Researcher: This site sets a mixed chemical problem. An exposed strand offers backbone groups that want hydrogen-bonding partners, greasy patches want to be covered, and acidic side chains lie close to basic ones, so a charge that suits one spot may repel at the next. The target is a DUF3775 domain-containing protein from Sporosarcina.

Target sequence: MKVYYSARRVVQGMMMSAERKVILLDMITFAKERRKLTVGEGIMTLSGATGFYDSESQIEEWEMSRKMYEYLMRLSFEDVKFVQTVMYMGRDETLEDGGDAVSLYNEVYSSLSWTAQDVEAEMIVEKMPLDEYLSRGLELMAA

The binder is a 67-residue helical miniprotein, our first baseline.

Starting binder: MDIPLKEFLEESGLSSEEYVKLFDKFIEKGLIPHARVVARYHLRLYDDPSFLRKYRFFKSRLRRYLQ

Predicted starting complex, target first:
Amino acid sequence: MKVYYSARRVVQGMMMSAERKVILLDMITFAKERRKLTVGEGIMTLSGATGFYDSESQIEEWEMSRKMYEYLMRLSFEDVKFVQTVMYMGRDETLEDGGDAVSLYNEVYSSLSWTAQDVEAEMIVEKMPLDEYLSRGLELMAA
Amino acid sequence: MDIPLKEFLEESGLSSEEYVKLFDKFIEKGLIPHARVVARYHLRLYDDPSFLRKYRFFKSRLRRYLQ
């Protein structure tokens, strides 16, 4: 039983490589931890009168956001594009019965335009429900 | 009387320009945490690179104050 890979199958495998899955899982973990640091934001009010929400929690949240950004900046630009595509899949897309996740990924990827890695990394990091978007996008990719 | 900021942002249907005005207003008041929340809602809803650049510039000046 021999498995022969064509150039197309190798490219598909590289799309969701083990390394890319680790990247998604790391970002999901970071984003979940960051969400815990924002629980005090729920008591913020429009007038600016708030209950307890201190600068220490904000500093920690800022540091986590910076760590996430630096993580993304250590990746290739293509890996950052992959993360962003999965994020938008999780935010905006569904798979219908019999749908093809790879085709959906490619449609979303083709619909996006990218400026520069630092801009796109920052755009990813600033999505506050990022963990939800990436988790759902990962689920769609695994379907 | 006073409403949770997140509830207001979720329900109000603010335009991009209205978000920017609210962001600037919180900055003027020195309410930095509120400004950050407003900015994140704007970036979530509009995916606007020009506002992202404004926010990045703001953050680069802010690090000294938050340290």

Modeller: Structures and outcomes here are all computed; nobody has measured whether any of these designs binds. At the start, the binder's first loop and helix 1 run along target strand residues Met44 to Ser47, while helices 3 and 4 cover the target's helices.

Researcher: Trial 1 pairs Ile3→Val, in the first loop, with Arg63→Lys, on helix 4. If this variant were built, would it beat the baseline?

Modeller: Probably not; the two are predicted to be even, so the baseline stays. Ile3 pairs backbone to backbone with target Leu46 and packs against it. Val3 keeps the pairing but loses the packing, and Lys63 still lies against target Trp62. Both replacements are conservative in charge and polarity, which may be why little changes.

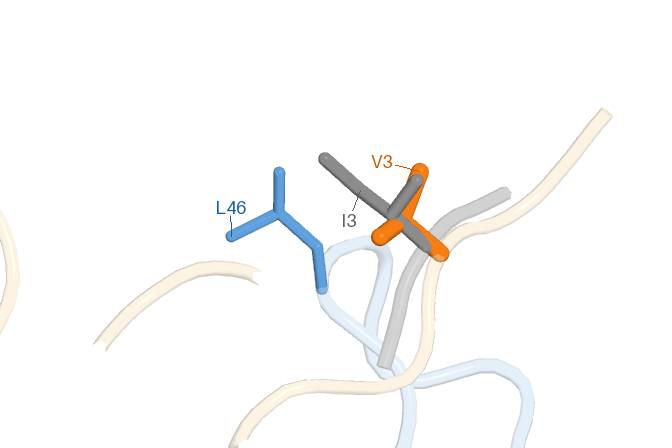
Ile3→Val beside target Leu46, with the old side chain in gray, the new one in orange and the target in blue. The close-ups each come from a single predicted structure, whose polar contacts are dashed; the description keeps to bonds found in a majority of the models.

Researcher: Trial 2 makes Lys6→Arg on helix 1 and Lys29→Leu on helix 2. Is it affinity-enhancing, affinity-reducing or neutral?

Modeller: Affinity-reducing, by prediction, and the baseline stays. Lys6 forms a salt bridge with target Glu41, while Lys29 only grazes Ser47. The model gives no trustworthy placement for either new side chain. Arginine keeps the positive charge, so the contacts don't explain the loss, and the pair can't be separated.

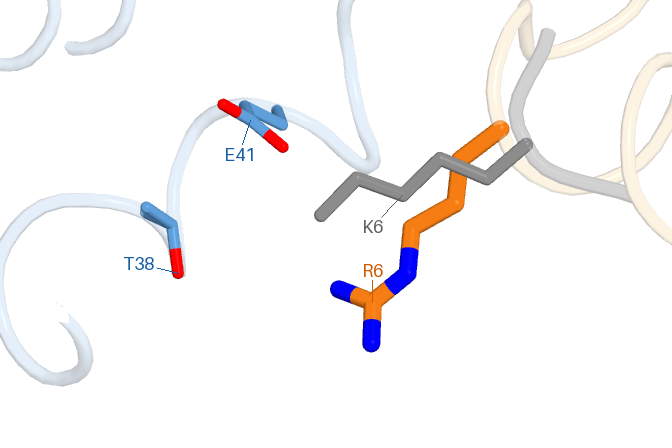
Lys6→Arg near target Thr38 and Glu41.

Researcher: Trial 3 combines Leu31→Lys, in the loop before helix 3, with Leu52→Ile, on helix 4. Does that make the binder stickier?

Modeller: No, about equally sticky in the model's view; the baseline is unchanged. Leu31 has only a light touch on target Ser47 and Gly48, whereas Leu52 packs against Val119, Glu122 and Met123. The new contacts can't be read reliably. Isoleucine is as greasy as leucine and similar in size, so a small effect at 52 would be unsurprising.

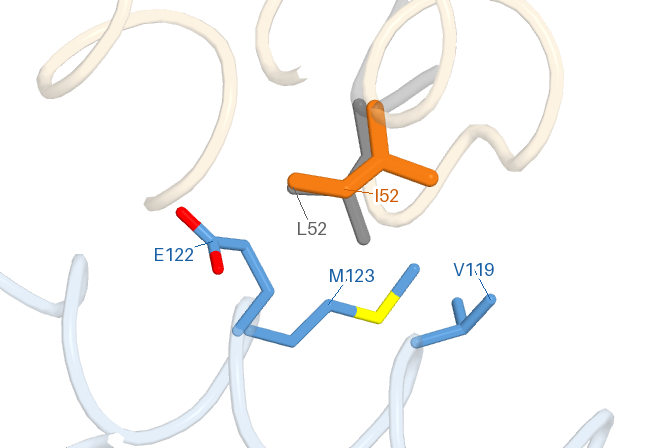
Leu52→Ile near target Val119, Glu122 and Met123.

Researcher: Trial 4 brings Lys29→Tyr on helix 2 and Asp47→Lys in the loop before helix 4. How would its affinity compare with the baseline's?

Modeller: Comparable, the model predicts, so neither replacement is kept. Asp47 hydrogen-bonds to target Tyr88 and forms salt bridges with Arg91 and Lys127. Lys47 gives those up, but gains a salt bridge with Glu120, a hydrogen bond to the backbone of Ser113 and packing on Met123. The reversed charge seems to find new partners that offset the old ones. Tyr29 makes no lasting contact.

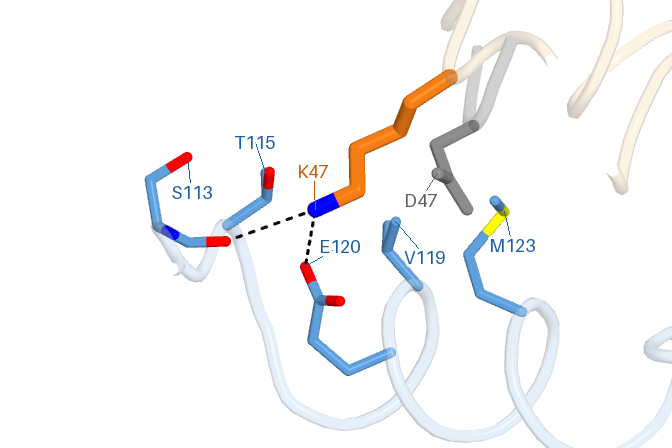
Asp47→Lys, with the old binder laid onto the new pose, near target Ser113, Thr115, Val119, Glu120 and Met123.

Researcher: Trial 5 tests Phe26→Tyr on helix 2 with Arg36→Lys on helix 3. Would this variant beat the baseline?

Modeller: Most likely, yes; it is predicted to bind better, and both replacements enter the baseline. Phe26 packs on target Leu46, while Tyr26 instead hydrogen-bonds to that residue's backbone. Lys36 keeps the salt bridge with Glu61 but gives up Arg36's packing on Trp62. Tyrosine's added polar group may help beside the strand, though the trial can't say which replacement matters.

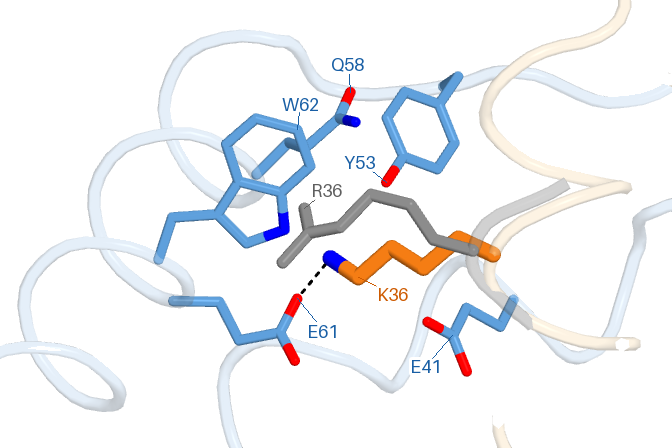
Arg36→Lys near target Glu41, Tyr53, Gln58, Glu61 and Trp62.

Researcher: Trial 6 puts Arg44→Asp on helix 3 together with Tyr55→Phe on helix 4. Enhancing, reducing or neutral?

Modeller: Affinity-enhancing, according to the predictions, and both join the baseline. Arg44 offers only a backbone hydrogen bond to target Arg91. Asp44 keeps it and adds a salt bridge with Arg91, a hydrogen bond to Tyr133 and packing on Lys127 and Tyr133. A negative charge plausibly suits this basic corner better than a positive one. Phe55 loses Tyr55's steady contact with Glu126, and the pair leaves the credit unsettled.

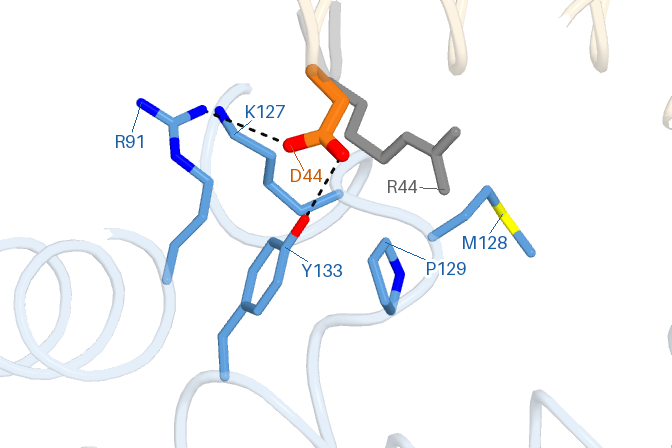
Arg44→Asp near target Arg91, Lys127, Met128, Pro129 and Tyr133.

Researcher: Trial 7 changes two helix 4 positions, Pro49→Trp and Arg53→Tyr. Stickier?

Modeller: No, far less sticky in the prediction, and the baseline stays. Pro49 packs on target Met123; Arg53 has no steady contact. Neither new side chain is placed reliably. Tryptophan is much bulkier than proline and may not fit, but the pair doesn't show which replacement does the harm.

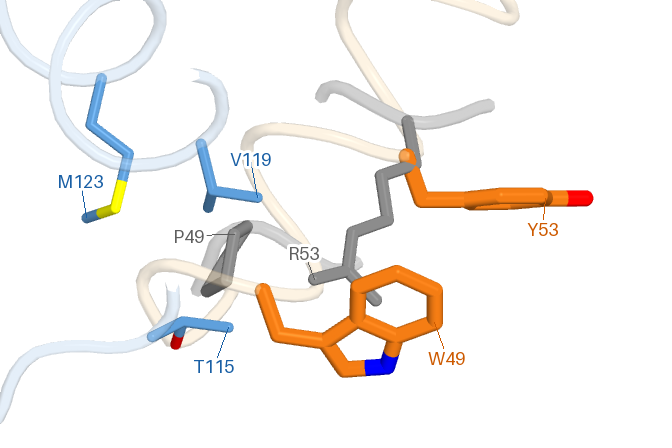
Pro49→Trp and Arg53→Tyr, laid onto the earlier design's pose, near target Thr115, Val119 and Met123.

Researcher: Trial 8 returns to the loop with Asp47→Tyr, alongside Arg53→Val on helix 4. How does its affinity compare?

Modeller: Much lower than the baseline's, as modelled, so neither is adopted. Asp47 holds target Arg91 and Lys127 by salt bridges and touches Tyr88. Tyrosine has no charge to offer those bases, nor to find other charged partners as Lys47 seems to. That is an inference, since the new contacts are unclear and Arg53→Val comes along.

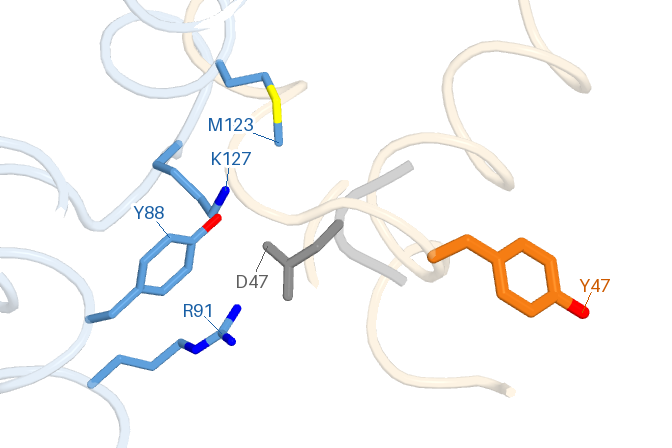
Asp47→Tyr, laid onto the earlier design's pose, near target Tyr88, Arg91, Met123 and Lys127.

Researcher: Trial 9 is a single replacement on helix 3, Arg40→Val. Would it beat the baseline?

Modeller: Probably not; it is predicted to fall far short, and Arg40 stays. That arginine bridges target Glu61 and Glu126 and packs on Met128, despite sitting near the like charge of target Arg34. Valine is both shorter and uncharged. Either loss could matter, and the model shows no dependable contacts for it.

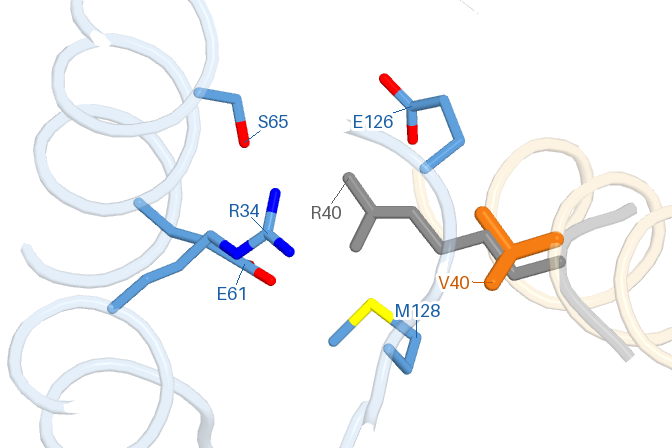
Arg40→Val near target Arg34, Glu61, Ser65, Glu126 and Met128.

Researcher: Trial 10, also single, is Leu5→Lys at the start of helix 1. Enhancing, reducing or neutral?

Modeller: Strongly affinity-reducing, the model expects, so Leu5 remains. Leu5 pairs through its backbone with target Met44 and packs on Met44 and Leu46. Lysine probably puts a charge where the target offers grease, though its pose is too uncertain to show this.

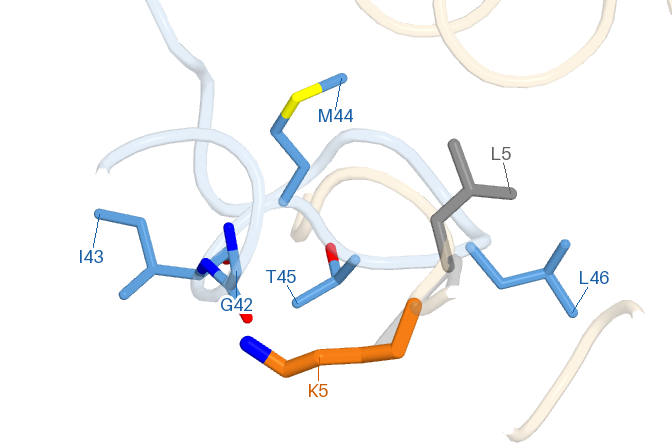
Leu5→Lys, laid onto the earlier design's pose, near target Gly42, Ile43, Met44, Thr45 and Leu46.

Researcher: Trial 11 reverses one earlier change alone, Asp44→Arg on helix 3. Does the binder get stickier?

Modeller: No, less sticky by prediction, and Asp44 stays. Arg44 retains the backbone hydrogen bond to target Arg91 but loses the salt bridge and every contact with Lys127 and Tyr133. Like charges now face each other, a likely cause. Because nothing else changes, this isolates a predicted benefit of aspartate at 44.

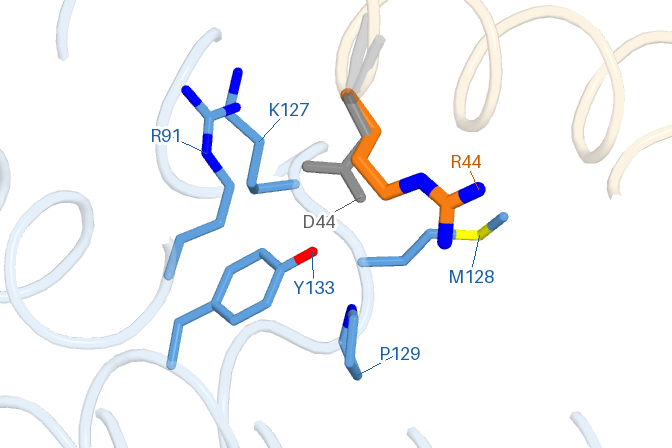
Asp44→Arg near target Arg91, Lys127, Met128, Pro129 and Tyr133.

Researcher: Trial 12 swaps only His34→Gln, on helix 3 facing the strand. How would its affinity compare?

Modeller: Higher than the baseline's, the model predicts, so Gln34 is adopted. The contacts don't explain it. His34 packs on target Met44 and Gly48 and hydrogen-bonds to the backbone of Thr45; Gln34 shows only the Met44 packing. Nearby, Leu5 trades packing on Met44 for packing on Thr45.

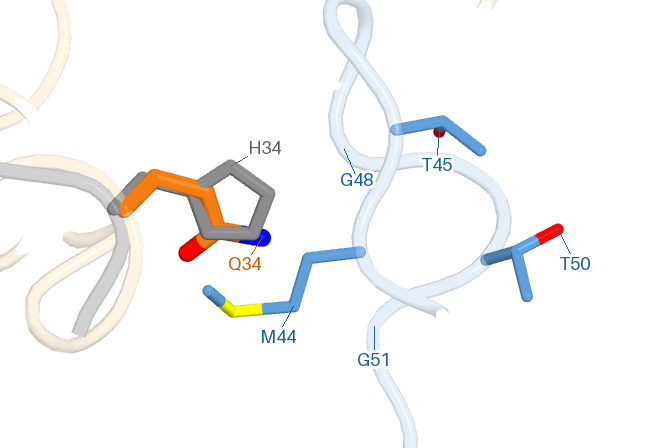
His34→Gln near target Met44, Thr45, Gly48, Thr50 and Gly51.

Researcher: Trial 13 joins Lys6→Glu on helix 1 with Val37→Ile on helix 3. Would it beat the baseline?

Modeller: Probably not; it is predicted to be far weaker, and the baseline stays. Lys6's salt bridge with target Glu41 disappears, and Glu6 finds no lasting contact, plausibly because two acids repel. Ile37 still packs on Met44 but no longer on Glu41. Asp44 also loses its salt bridge with Arg91. The two replacements remain entangled.

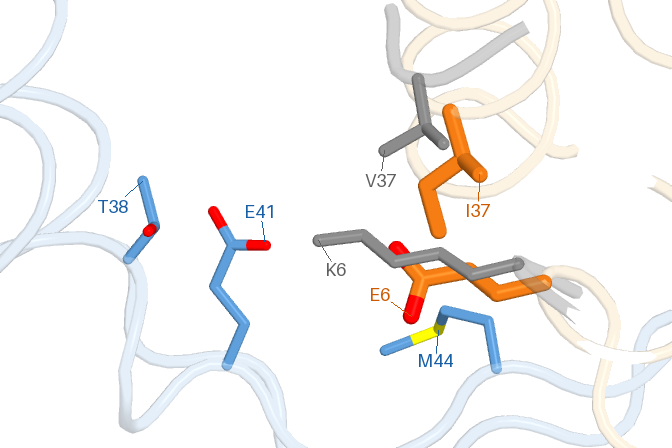
Val37→Ile and Lys6→Glu near target Thr38, Glu41 and Met44.

Researcher: Trial 14 revisits two positions, with Arg40→Leu on helix 3 and Leu52→Ile on helix 4. Enhancing, reducing or neutral?

Modeller: Affinity-enhancing, as predicted, and both enter the baseline. Leu40 gives up Arg40's salt bridges with target Glu61 and Glu126, yet still packs on Glu126 and Met128. Ile52 keeps all of Leu52's contacts. Leucine is longer than the valine of trial 9, which may let it cover Met128, but the pair doesn't isolate its effect.

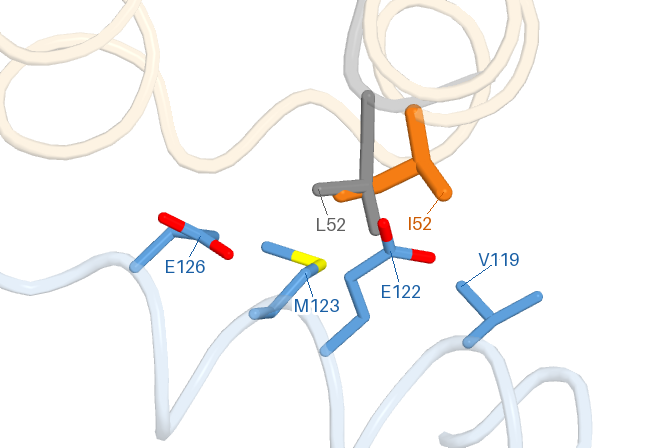
Leu52→Ile near target Val119, Glu122, Met123 and Glu126.

Researcher: Trial 15 tries Leu5→Ile on helix 1 with Leu43→Asp on helix 3. Stickier?

Modeller: No, far less sticky in the model, and both leucines stay. Leu5 packs along target Met44, Thr45 and Leu46, and Leu43 packs on Glu126. No reliable contacts emerge for the variant. Asp43 would bring a negative charge towards an acid, a plausible problem, but Ile5 could contribute too.

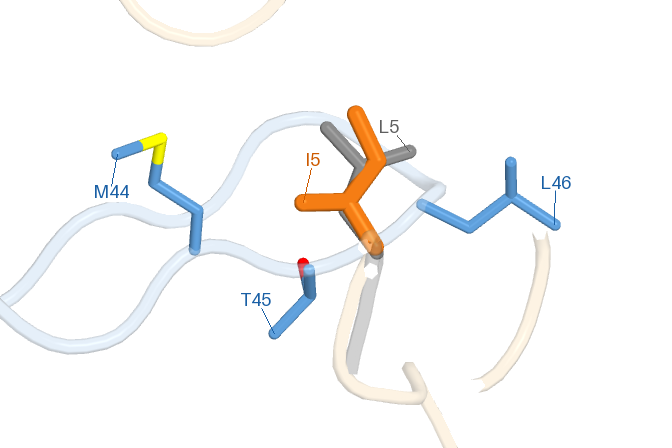
Leu5→Ile, laid onto the earlier design's pose, near target Met44, Thr45 and Leu46.

Researcher: Trial 16 has Leu5→Val on helix 1 and Leu66→Trp near the end of helix 4. How does its affinity compare?

Modeller: Far lower than the baseline's, by prediction, so neither is kept. Val5 preserves Leu5's contacts. Trp66 still packs on target Tyr53, Gln58 and Ile59 and adds Asp54, but loses Trp62, while Lys6 loses its salt bridge with Glu41. Tryptophan's bulk may disturb the fit, though the contacts don't fully account for so large a drop.

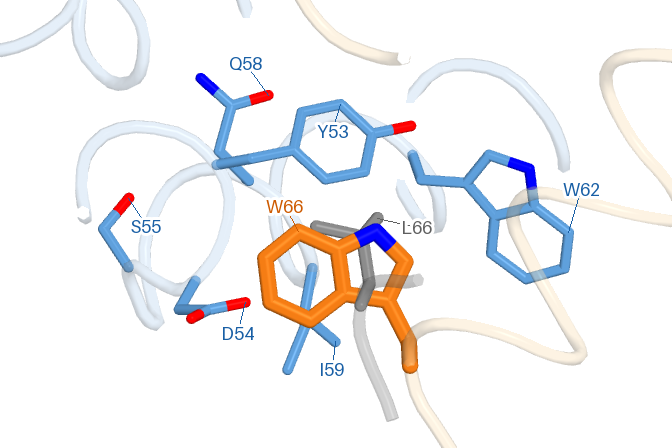
Leu66→Trp near target Tyr53, Asp54, Ser55, Gln58, Ile59 and Trp62.

Researcher: Trial 17 alters helix 4 twice, with Pro49→Gly and Tyr65→Phe. Would it beat the baseline?

Modeller: Probably not; the prediction puts it far behind, and the baseline stays. Gly49 has no side chain to pack on target Met123, a likely cost. Phe65 loses Tyr65's steady packing on the target's Tyr53. Gln34 also drops its hydrogen bond to Thr50, so the damage isn't confined to one spot or assignable to one replacement.

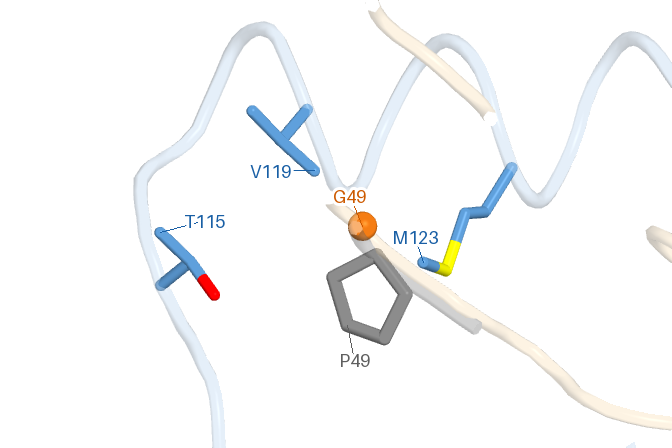
Pro49→Gly near target Thr115, Val119 and Met123.

Researcher: Trial 18 makes Phe8→Tyr on helix 1 and Phe55→Val on helix 4. Enhancing, reducing or neutral?

Modeller: Strongly affinity-reducing, the model says, and both phenylalanines remain. Tyr8 still packs on target Leu46. Val55, smaller than phenylalanine, loses the packing on Glu126, which may be part of the cost. Gln34 also loses its contacts with Met44 and the backbone of Gly48. The two effects can't be separated.

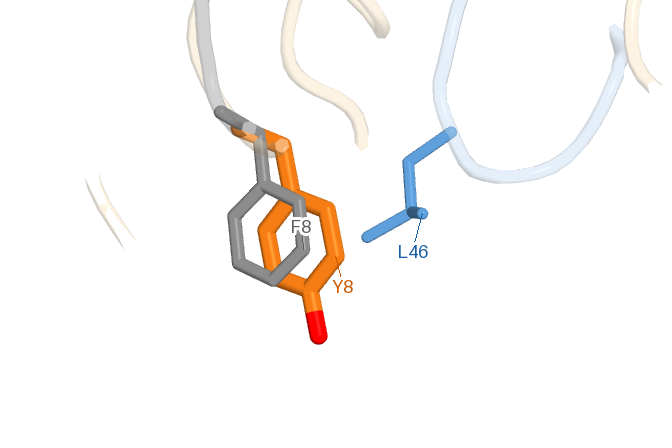
Phe8→Tyr near target Leu46.

Researcher: Trial 19 takes Arg53→Tyr on helix 4 by itself. Does it make the binder stickier?

Modeller: Yes, stickier by prediction, and Tyr53 joins the baseline. Arg53 has no steady contact, whereas the binder's Tyr53 packs on target Val119; an aromatic ring plausibly suits that greasy neighbour. Lys59 loses its salt bridge with Glu126 but the balance still improves. The same replacement sits in the failed pair of trial 7, which casts suspicion on Trp49, although the baseline was different then.

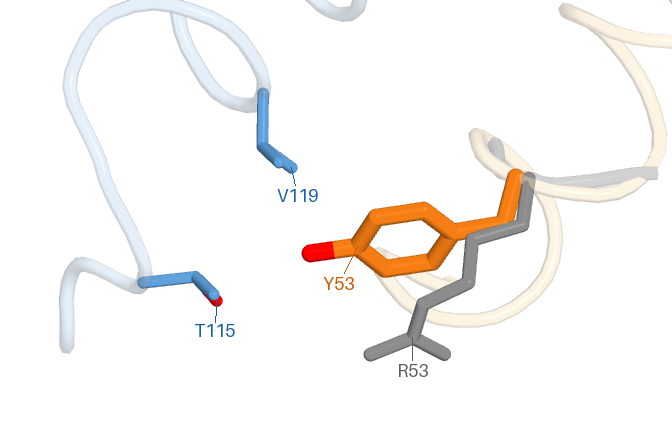
Arg53→Tyr near target Thr115 and Val119.

Researcher: Which design ends up best overall?

Modeller: The one from trial 19, with every adopted replacement in place. It is predicted to bind far better than the starting binder, and the model is confident of its interface.

Final binder: MDIPLKEFLEESGLSSEEYVKLFDKYIEKGLIPQAKVVALYHLDLYDDPSFIYKFRFFKSRLRRYLQ

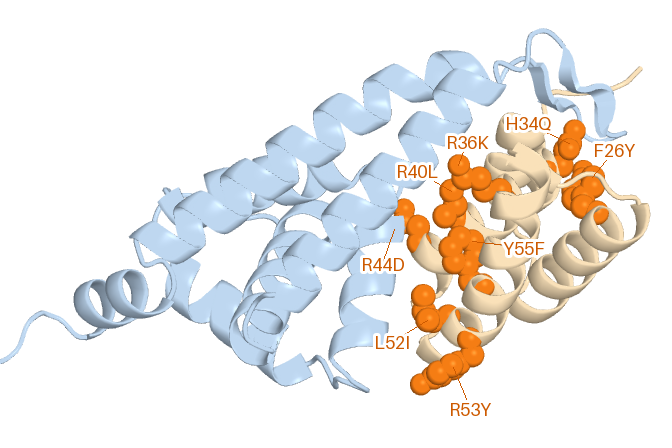
The whole final complex, with the target in pale blue, the binder in pale orange and the side chains that differ from the start as orange spheres.

Researcher: So what does this target want from a binder?

Modeller: Along the strand, the predictions favor a greasy residue at 5 over Met44 to Leu46. Lysine alone fails badly there, and the pairs containing isoleucine or valine also fall, so leucine is the safest choice. Position 34 favors glutamine over histidine, for reasons the contacts leave open. Tyr26 and Lys36 arrive together, so their shares are unknown.

Charge should follow the target's own. Lys6 faces Glu41, and both pairs that change it do worse, even the one that keeps the charge. Asp44 suits Arg91 and Tyr133, and its reversal alone is predicted to cost affinity. Asp47 serves the same basic region; lysine there comes out even within a pair, while tyrosine falls far behind in another.

Over the target's helices, position 40 seems to want length and grease: valine alone fails, and leucine succeeds alongside Ile52. Position 52 accepts leucine or isoleucine. Tyrosine at 53, tested alone, gains from covering Val119. Keep Pro49 against Met123, and keep Leu66, since the pairs that change them do far worse, though no single replacement proves either point. Above all, the predictions advise against putting a charge against the greasy strand, an acid towards Glu41 or Glu126, or a base towards Arg91.